# Mutating a minibinder against an ArsR-type helix-turn-helix protein

Target, an HTH arsR-type domain-containing protein: MDPDRIFGALASVPRRQIIAFLSQTALSTSDLAERFSLSPPAISRHLAVLARAGLLERERQAQRVLYRLKREVLLDALARFASEVDGPLRRETQASRTPREAI

Starting binder, 90 residues: SDSEEEKEKRVIEFLRKEAERFKEEVKKEGDDDDALIELAIFLLDLFGLVRFVLPEDSSSPASELSELEKEFLKDIKEFLRRIRRRRRRR

The two are predicted to dock like this:
Amino acid sequence: MDPDRIFGALASVPRRQIIAFLSQTALSTSDLAERFSLSPPAISRHLAVLARAGLLERERQAQRVLYRLKREVLLDALARFASEVDGPLRRETQASRTPREAI
Amino acid sequence: SDSEEEKEKRVIEFLRKEAERFKEEVKKEGDDDDALIELAIFLLDLFGLVRFVLPEDSSSPASELSELEKEFLKDIKEFLRRIRRRRRRR
Repeated sequence: MDPDRIFGALASVPRRQIIAFLSQTALSTSDLAERFSLSPPAISRHLAVLARAGLLERERQAQRVLYRLKREVLLDALARFASEVDGPLRRETQASRTPREAI
Repeated sequence: SDSEEEKEKRVIEFLRKEAERFKEEVKKEGDDDDALIELAIFLLDLFGLVRFVLPEDSSSPASELSELEKEFLKDIKEFLRRIRRRRRRR
């Protein structure tokens, strides 16, 4: 799994919200579009990002395609994110403060 | 090679540390409202995602997550008070 794809998948507010809806039940693109003020093509682009990160599986139901989260892949992605990001807003700022370069 | 239990503990501890940092930054009253808004949205979303990947609610990790989330929501209320106070002073 490419770390940049995992970070890109989780860094977007709409994509995290899509994941939250899919955590409750499998949903189609149309189901997700009803829950957002985004067009179906915009929802499809977010789903493609999540799918390329390995977080989704597809399930055909009659004439619809439903998307479902892969729980174990999401757990692994979250655990890797937690290990690679140490205080995402504050620690990188503090780590870059430097008396030694000013001296 | 990490077990699911080790991964679960790691994500919960990450949330604990970030929620505590959020609380500390709100108390400092710095000029960082926009950054804290983004962090709060991110952490709320993460609480939901972590809950999905944990065992069912009766488990110890799920109980720990629920307690952390309740505390974080109280800290969000305090942050909202700070935002309202500052925006009325424009």

The target site was largely helical, with hydrophobic residues such as Ile19, Leu74, Leu75, Leu78 and Phe81 alongside the polar Arg16, Arg71, Asp76 and Ser83. The starting binder met it with its first two helices. All structures came from modelling, and their effects on binding were computed rather than measured. Every mutation below was made in the binder, and each design was built from and compared with the current lead, initially the starting sequence.

## Design 1: K7N, F14L, R21W and L49T

Lys7 formed a salt bridge with target Asp76 and lay against Leu75 and Ala79. Phe14 touched target Phe81 and Ala82, Arg21 lay beside target Arg90 and Arg91, and Leu49 met target Ile19 and Leu78. Replacing all four gave a far poorer predicted binder, with no reliable docking position. Losing a charge pair and hydrophobic surface together may have been too much, but no single mutation could be blamed.

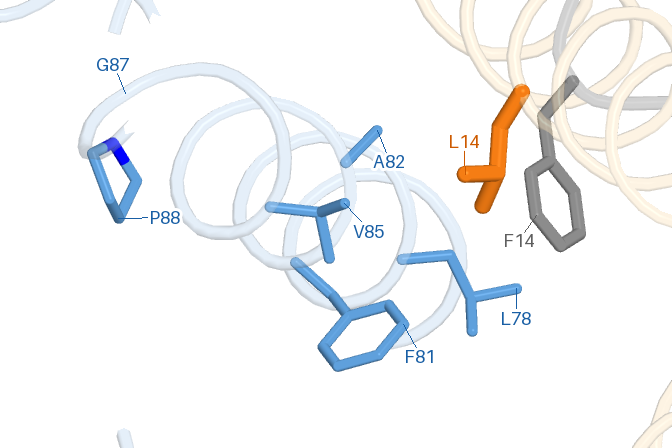
F14L near target Phe81, Ala82 and Val85, with the old side chain gray, the new one orange and target residues blue. Here and below, any dashes link polar atoms that lie close in one sampled model; the text follows the consensus of the predictions, so the two can differ.

## Design 2: V53A

Val53, on the second helix, contacted target Arg71, Leu74, Leu75 and Leu78, and its backbone hydrogen-bonded to Arg71. The alanine design was a better predicted binder and became the current lead.

Ala53 retained Leu74 and Leu75. Binder Phe52 shifted from target Leu69 toward Ile19 and Ala20 and gained a backbone hydrogen bond to Arg71, while binder Leu49 lost target Ile19. Removing valine's branches probably let the end of the helix settle more comfortably.

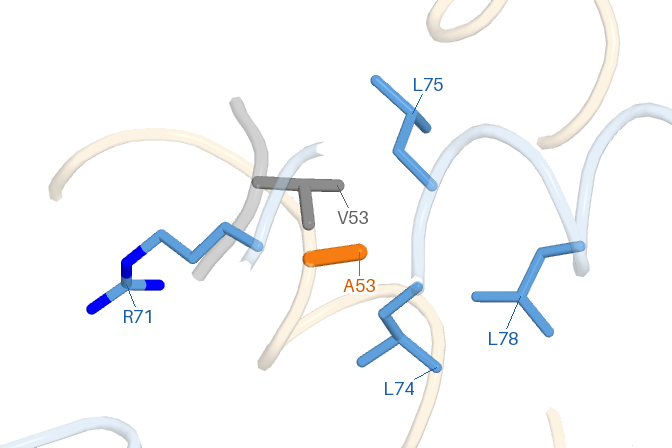
V53A beside target Arg71, Leu74, Leu75 and Leu78.

## Design 3: E25R, L46E, L49A and A53M

Glu25 had no lasting target contact, and Leu46 only grazed target Leu78 and Phe81. Leu49 rested on target Leu10 and Leu78, and Ala53 on target Leu74 and Leu75. Together the mutations made a much poorer predicted binder that could not be placed with confidence. Plausible causes included a charge beside hydrophobic surface at 46, a cavity at 49 and crowding at 53.

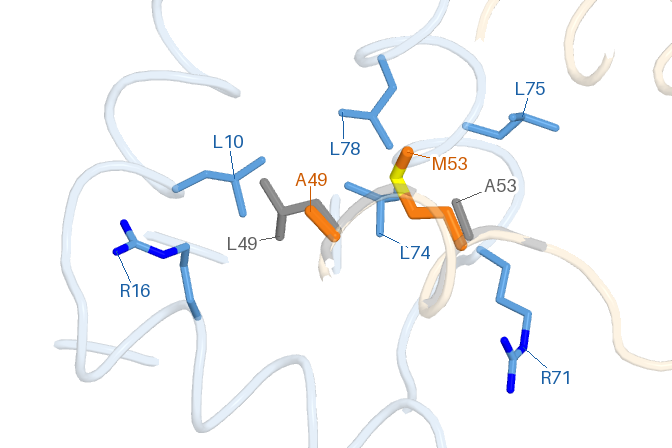
A53M and L49A laid onto the earlier pose, near target Leu10, Leu74, Leu75 and Leu78.

## Design 4: L49F and L54Y

Leu49 touched target Leu10 and Leu78, while Leu54, in the loop after the second helix, made a backbone hydrogen bond to target Arg71. With aromatic rings at both positions, the design was a far poorer predicted binder. Its placement was uncertain, and either ring might have been too bulky.

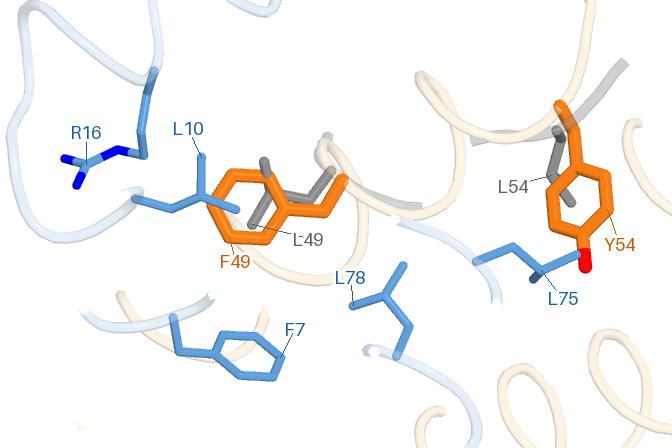
L49F and L54Y with target Phe7, Leu10, Leu75 and Leu78.

## Design 5: K7M and A53L

Lys7 paired with target Asp76 and lay along Leu75 and Ala79; Ala53 sat against target Leu74 and Leu75. This combination proved a much poorer predicted binder, without a dependable pose. Methionine resembles lysine's hydrocarbon stem but cannot form a salt bridge, and leucine added bulk where trimming had helped. Either could have been responsible.

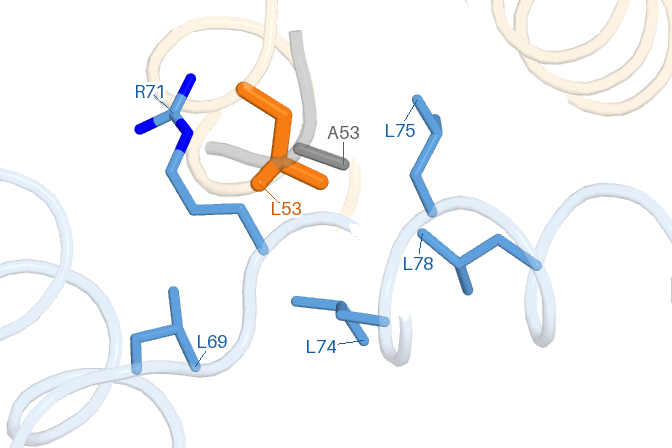
A53L near target Arg71, Leu74, Leu75 and Leu78.

## Design 6: L54W

Leu54 engaged the target through its backbone hydrogen bond to Arg71. Tryptophan alone was enough to make a far poorer predicted binder, and no trustworthy complex emerged. The contacts did not explain this, since tryptophan has the same backbone groups. Leucine's side chain may have helped hold the loop in shape.

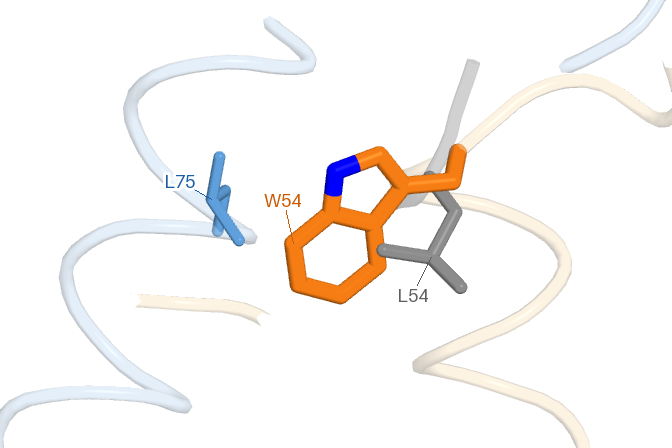
L54W with target Leu75.

## Design 7: E25M, E38A, D45S and L46Y

Neither Glu25 nor Glu38 touched the target consistently. Asp45 formed a salt bridge with target Arg16, and Leu46 brushed target Leu78 and Phe81. The result was an essentially equivalent predicted binder, so the current lead stayed.

Tyr46 packed against Leu78 and Phe81 and hydrogen-bonded to the Leu78 backbone. Residues 25, 38 and 45 made no steady contact, and binder Glu4 lost target Leu75. Gains and losses may have cancelled, or none may have mattered much.

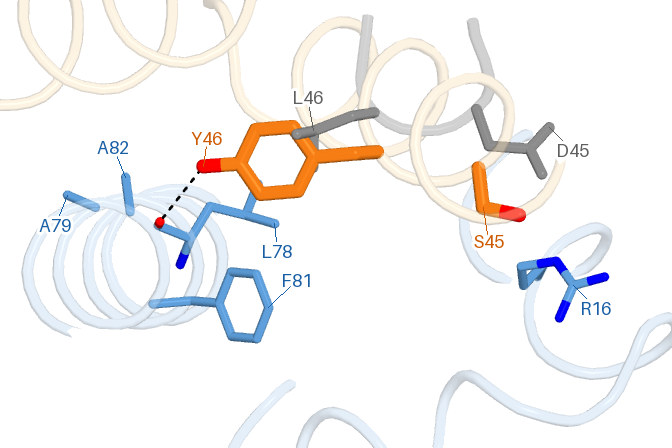
L46Y and D45S near target Arg16, Leu78 and Phe81.

## Design 8: K7F and A53P

Lys7 supplied the salt bridge to target Asp76, and Ala53 the contacts with target Leu74 and Leu75. A far poorer predicted binder resulted, with no well-defined position on the target. Phenylalanine removed the positive charge, while proline, lacking a backbone amide hydrogen, could have distorted the helix end. Their effects could not be separated.

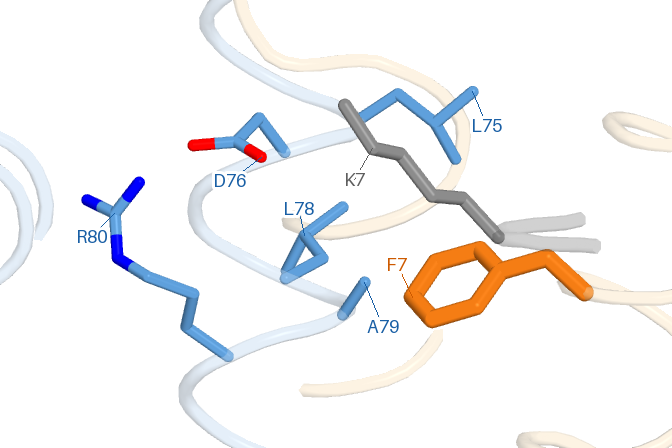
K7F laid onto the earlier pose, beside target Leu75, Asp76 and Ala79.

## Design 9: L39Y and L54E

Leu39 had no persistent target contact in the current lead, and Leu54 made its backbone bond to target Arg71. The pair yielded a much poorer predicted binder whose docking was unreliable. Although glutamate might in principle attract Arg71, it may have lacked a packing role that leucine filled. A contribution from Tyr39 remained possible.

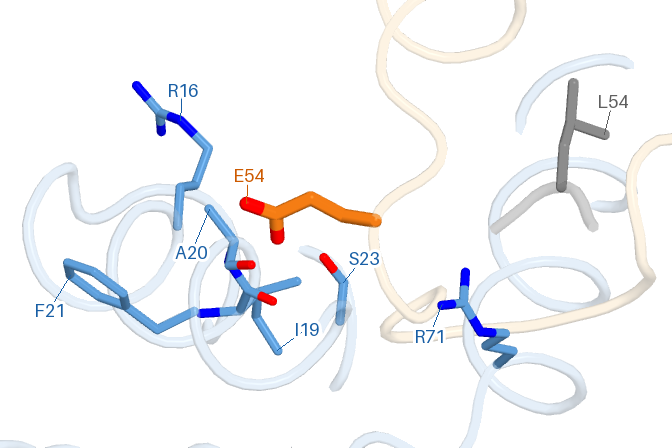
L54E laid onto the earlier pose, near target Ile19, Ala20, Ser23 and Arg71.

## Design 10: D45E and L54R

Asp45 paired with target Arg16, and the Leu54 backbone with target Arg71. This design was a far poorer predicted binder and lacked a convincing pose. Because D45E preserved the charge, L54R was the likelier cause, though it was not isolated. Aromatic, acidic and basic replacements had all fared badly at 54, suggesting a need for leucine's size and hydrophobicity.

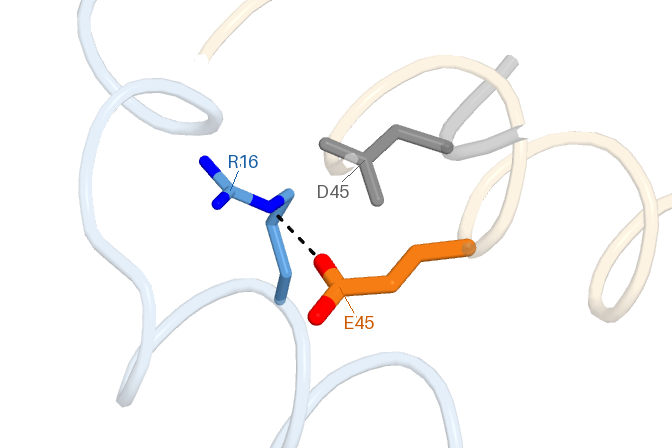
D45E with target Arg16.

## Design 11: K7W and L49M

Lys7 touched target Leu75, Asp76 and Ala79, and Leu49 met target Leu10 and Leu78. Changing both produced a much poorer predicted binder that could not be docked reliably. Methionine is a mild substitute for leucine, which pointed toward the lost salt bridge at 7, but a strict shape requirement at 49 fitted equally well.

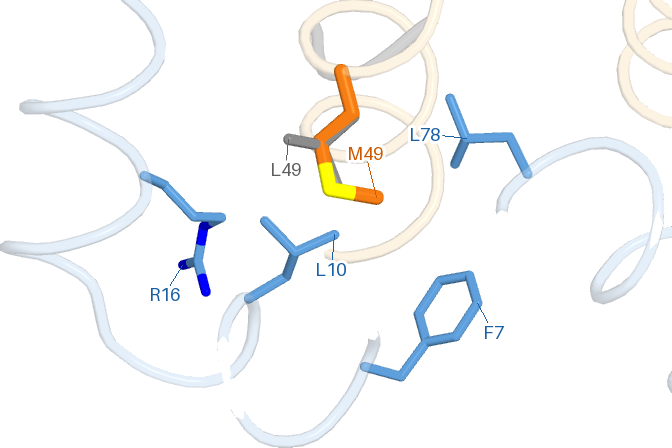
L49M laid onto the earlier pose, near target Phe7, Leu10, Arg16 and Leu78.

## Design 12: V50L and E56D

Val50 only just reached target Leu78, and Glu56, in the loop, had no stable partner on the target. The new design was a better predicted binder and took over as the current lead.

Leu50 now packed against Leu78, while Asp56 made no steady contact and binder Arg10 lost its contact with target Ala79. Leucine's extra reach probably filled a hydrophobic gap, although the aspartate could also have contributed.

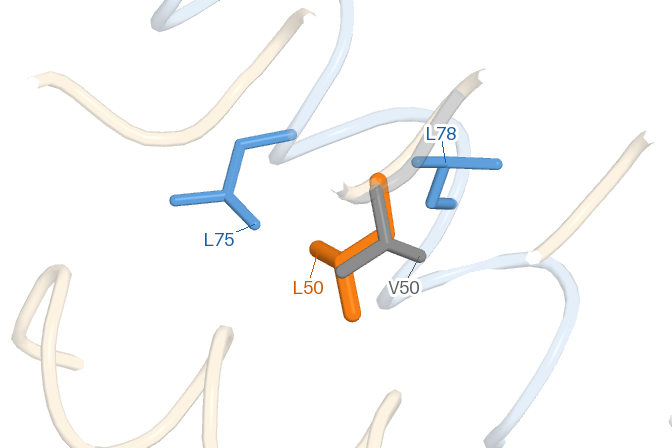
V50L beside target Leu75 and Leu78.

## Design 13: E4T and E8V

Glu4 and Glu8, on the first helix, both leaned on target Leu75; their original salt bridges to target Arg71 were already absent from the current lead. Replacing them gave a better predicted binder, and both mutations were carried forward.

Val8 kept the Leu75 contact, whereas Thr4 scarcely touched it. New salt bridges joined binder Asp56 to target Arg71 and binder Lys17 to target Asp86. Uncharged side chains likely suited Leu75 better, and removing the glutamates may have left Arg71 freer to pair with Asp56.

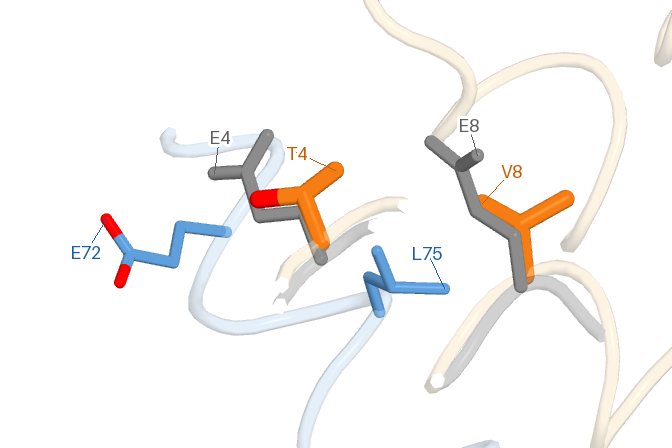
E4T and E8V near target Glu72 and Leu75.

## Design 14: K7W and R10Y

Lys7 held its salt bridge to target Asp76, and Arg10 hydrogen-bonded to target Ser83. The doubly aromatic design was a far poorer predicted binder, with an unresolved placement. Both polar anchors were probably disrupted. Every replacement of Lys7 had accompanied a large predicted loss, though always alongside other mutations.

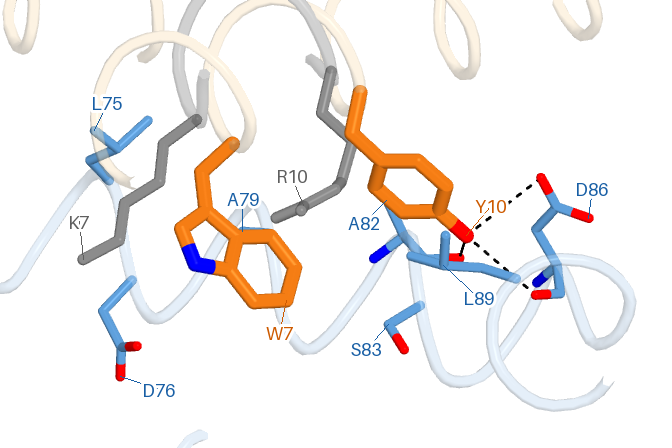
R10Y and K7W near target Leu75, Asp76, Ala79 and Ser83.

## Design 15: A19S, D45A, F52A and S59T

Ala19 and Ser59 made no regular target contact. Asp45 formed the salt bridge to target Arg16, and Phe52 covered target Ile19, Ala20 and Ser23. The four mutations made a better predicted binder, which became the current lead.

Ala45 packed against Arg16, Ala52 merely skimmed the target, and binder Ser19 and Thr59 made no lasting contact. Binder Leu49, however, gained target Arg16 and Ile19. Smaller side chains on either side of it may have let the helix approach more closely, though no one mutation could be credited.

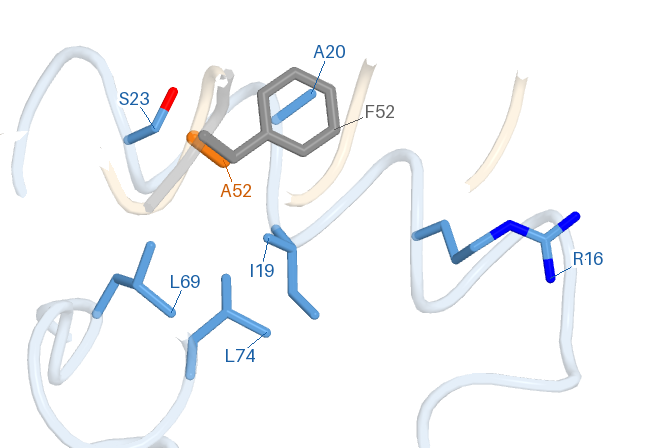
F52A near target Ile19, Ala20, Ser23 and Leu69.

## Design 16: T4K and P55V

Thr4 lightly touched target Leu75, and Pro55, in the loop, lightly touched target Arg71. This design was a poorer predicted binder, and the current lead was retained.

Lys4 still only grazed Leu75. Val55 reached target Ser23, but the backbone hydrogen bond from binder Leu54 to target Arg71 disappeared. Proline's rigidity may have kept the loop aligned for that bond, although an effect of Lys4 could not be excluded.

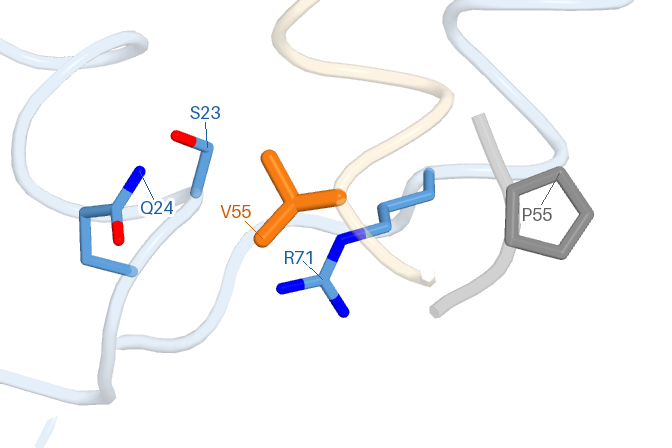
P55V with the old binder laid onto the new pose, near target Ser23, Gln24 and Arg71.

## The resulting binder

Design 15 was the best overall, a far better predicted binder than the starting sequence, with a confidently modelled interface. It carried E4T, E8V, A19S, D45A, V50L, F52A, V53A, E56D and S59T.

Final sequence: SDSTEEKVKRVIEFLRKESERFKEEVKKEGDDDDALIELAIFLLALFGLLRAALPDDSTSPASELSELEKEFLKDIKEFLRRIRRRRRRR

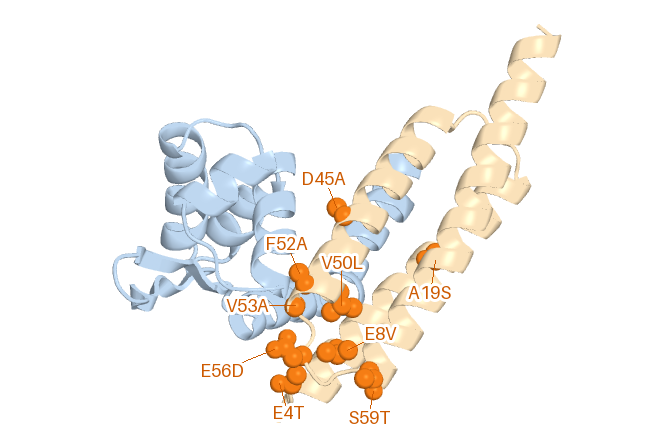
The final complex, with the target pale blue, the binder pale orange and side chains that differ from the start as orange spheres.

## What the target wants from a binder

The predictions favored a closely fitted hydrophobic center. Binder Leu49 spanned target Leu10, Arg16, Ile19 and Leu78, while binder Leu50 and Val11 also met Leu78. Binder Val8 covered target Leu75, and binder Phe14 and Phe42 met target Phe81. Small side chains were favored along the second helix, most clearly alanine at 53 and, as part of a combined change, at 45 and 52.

Around this center, the favored design kept polar anchors: binder Lys7 to target Asp76, binder Arg10 to target Ser83, and binder Asp56 and the Leu54 backbone to target Arg71. The salt bridge to target Arg16 appeared dispensable.

The predictions argued against replacing Leu54, where tryptophan alone caused a large loss. On evidence from combined mutations only, they also discouraged removing Lys7, altering Leu49, putting larger residues or proline at 53, and giving up the loop's Pro55.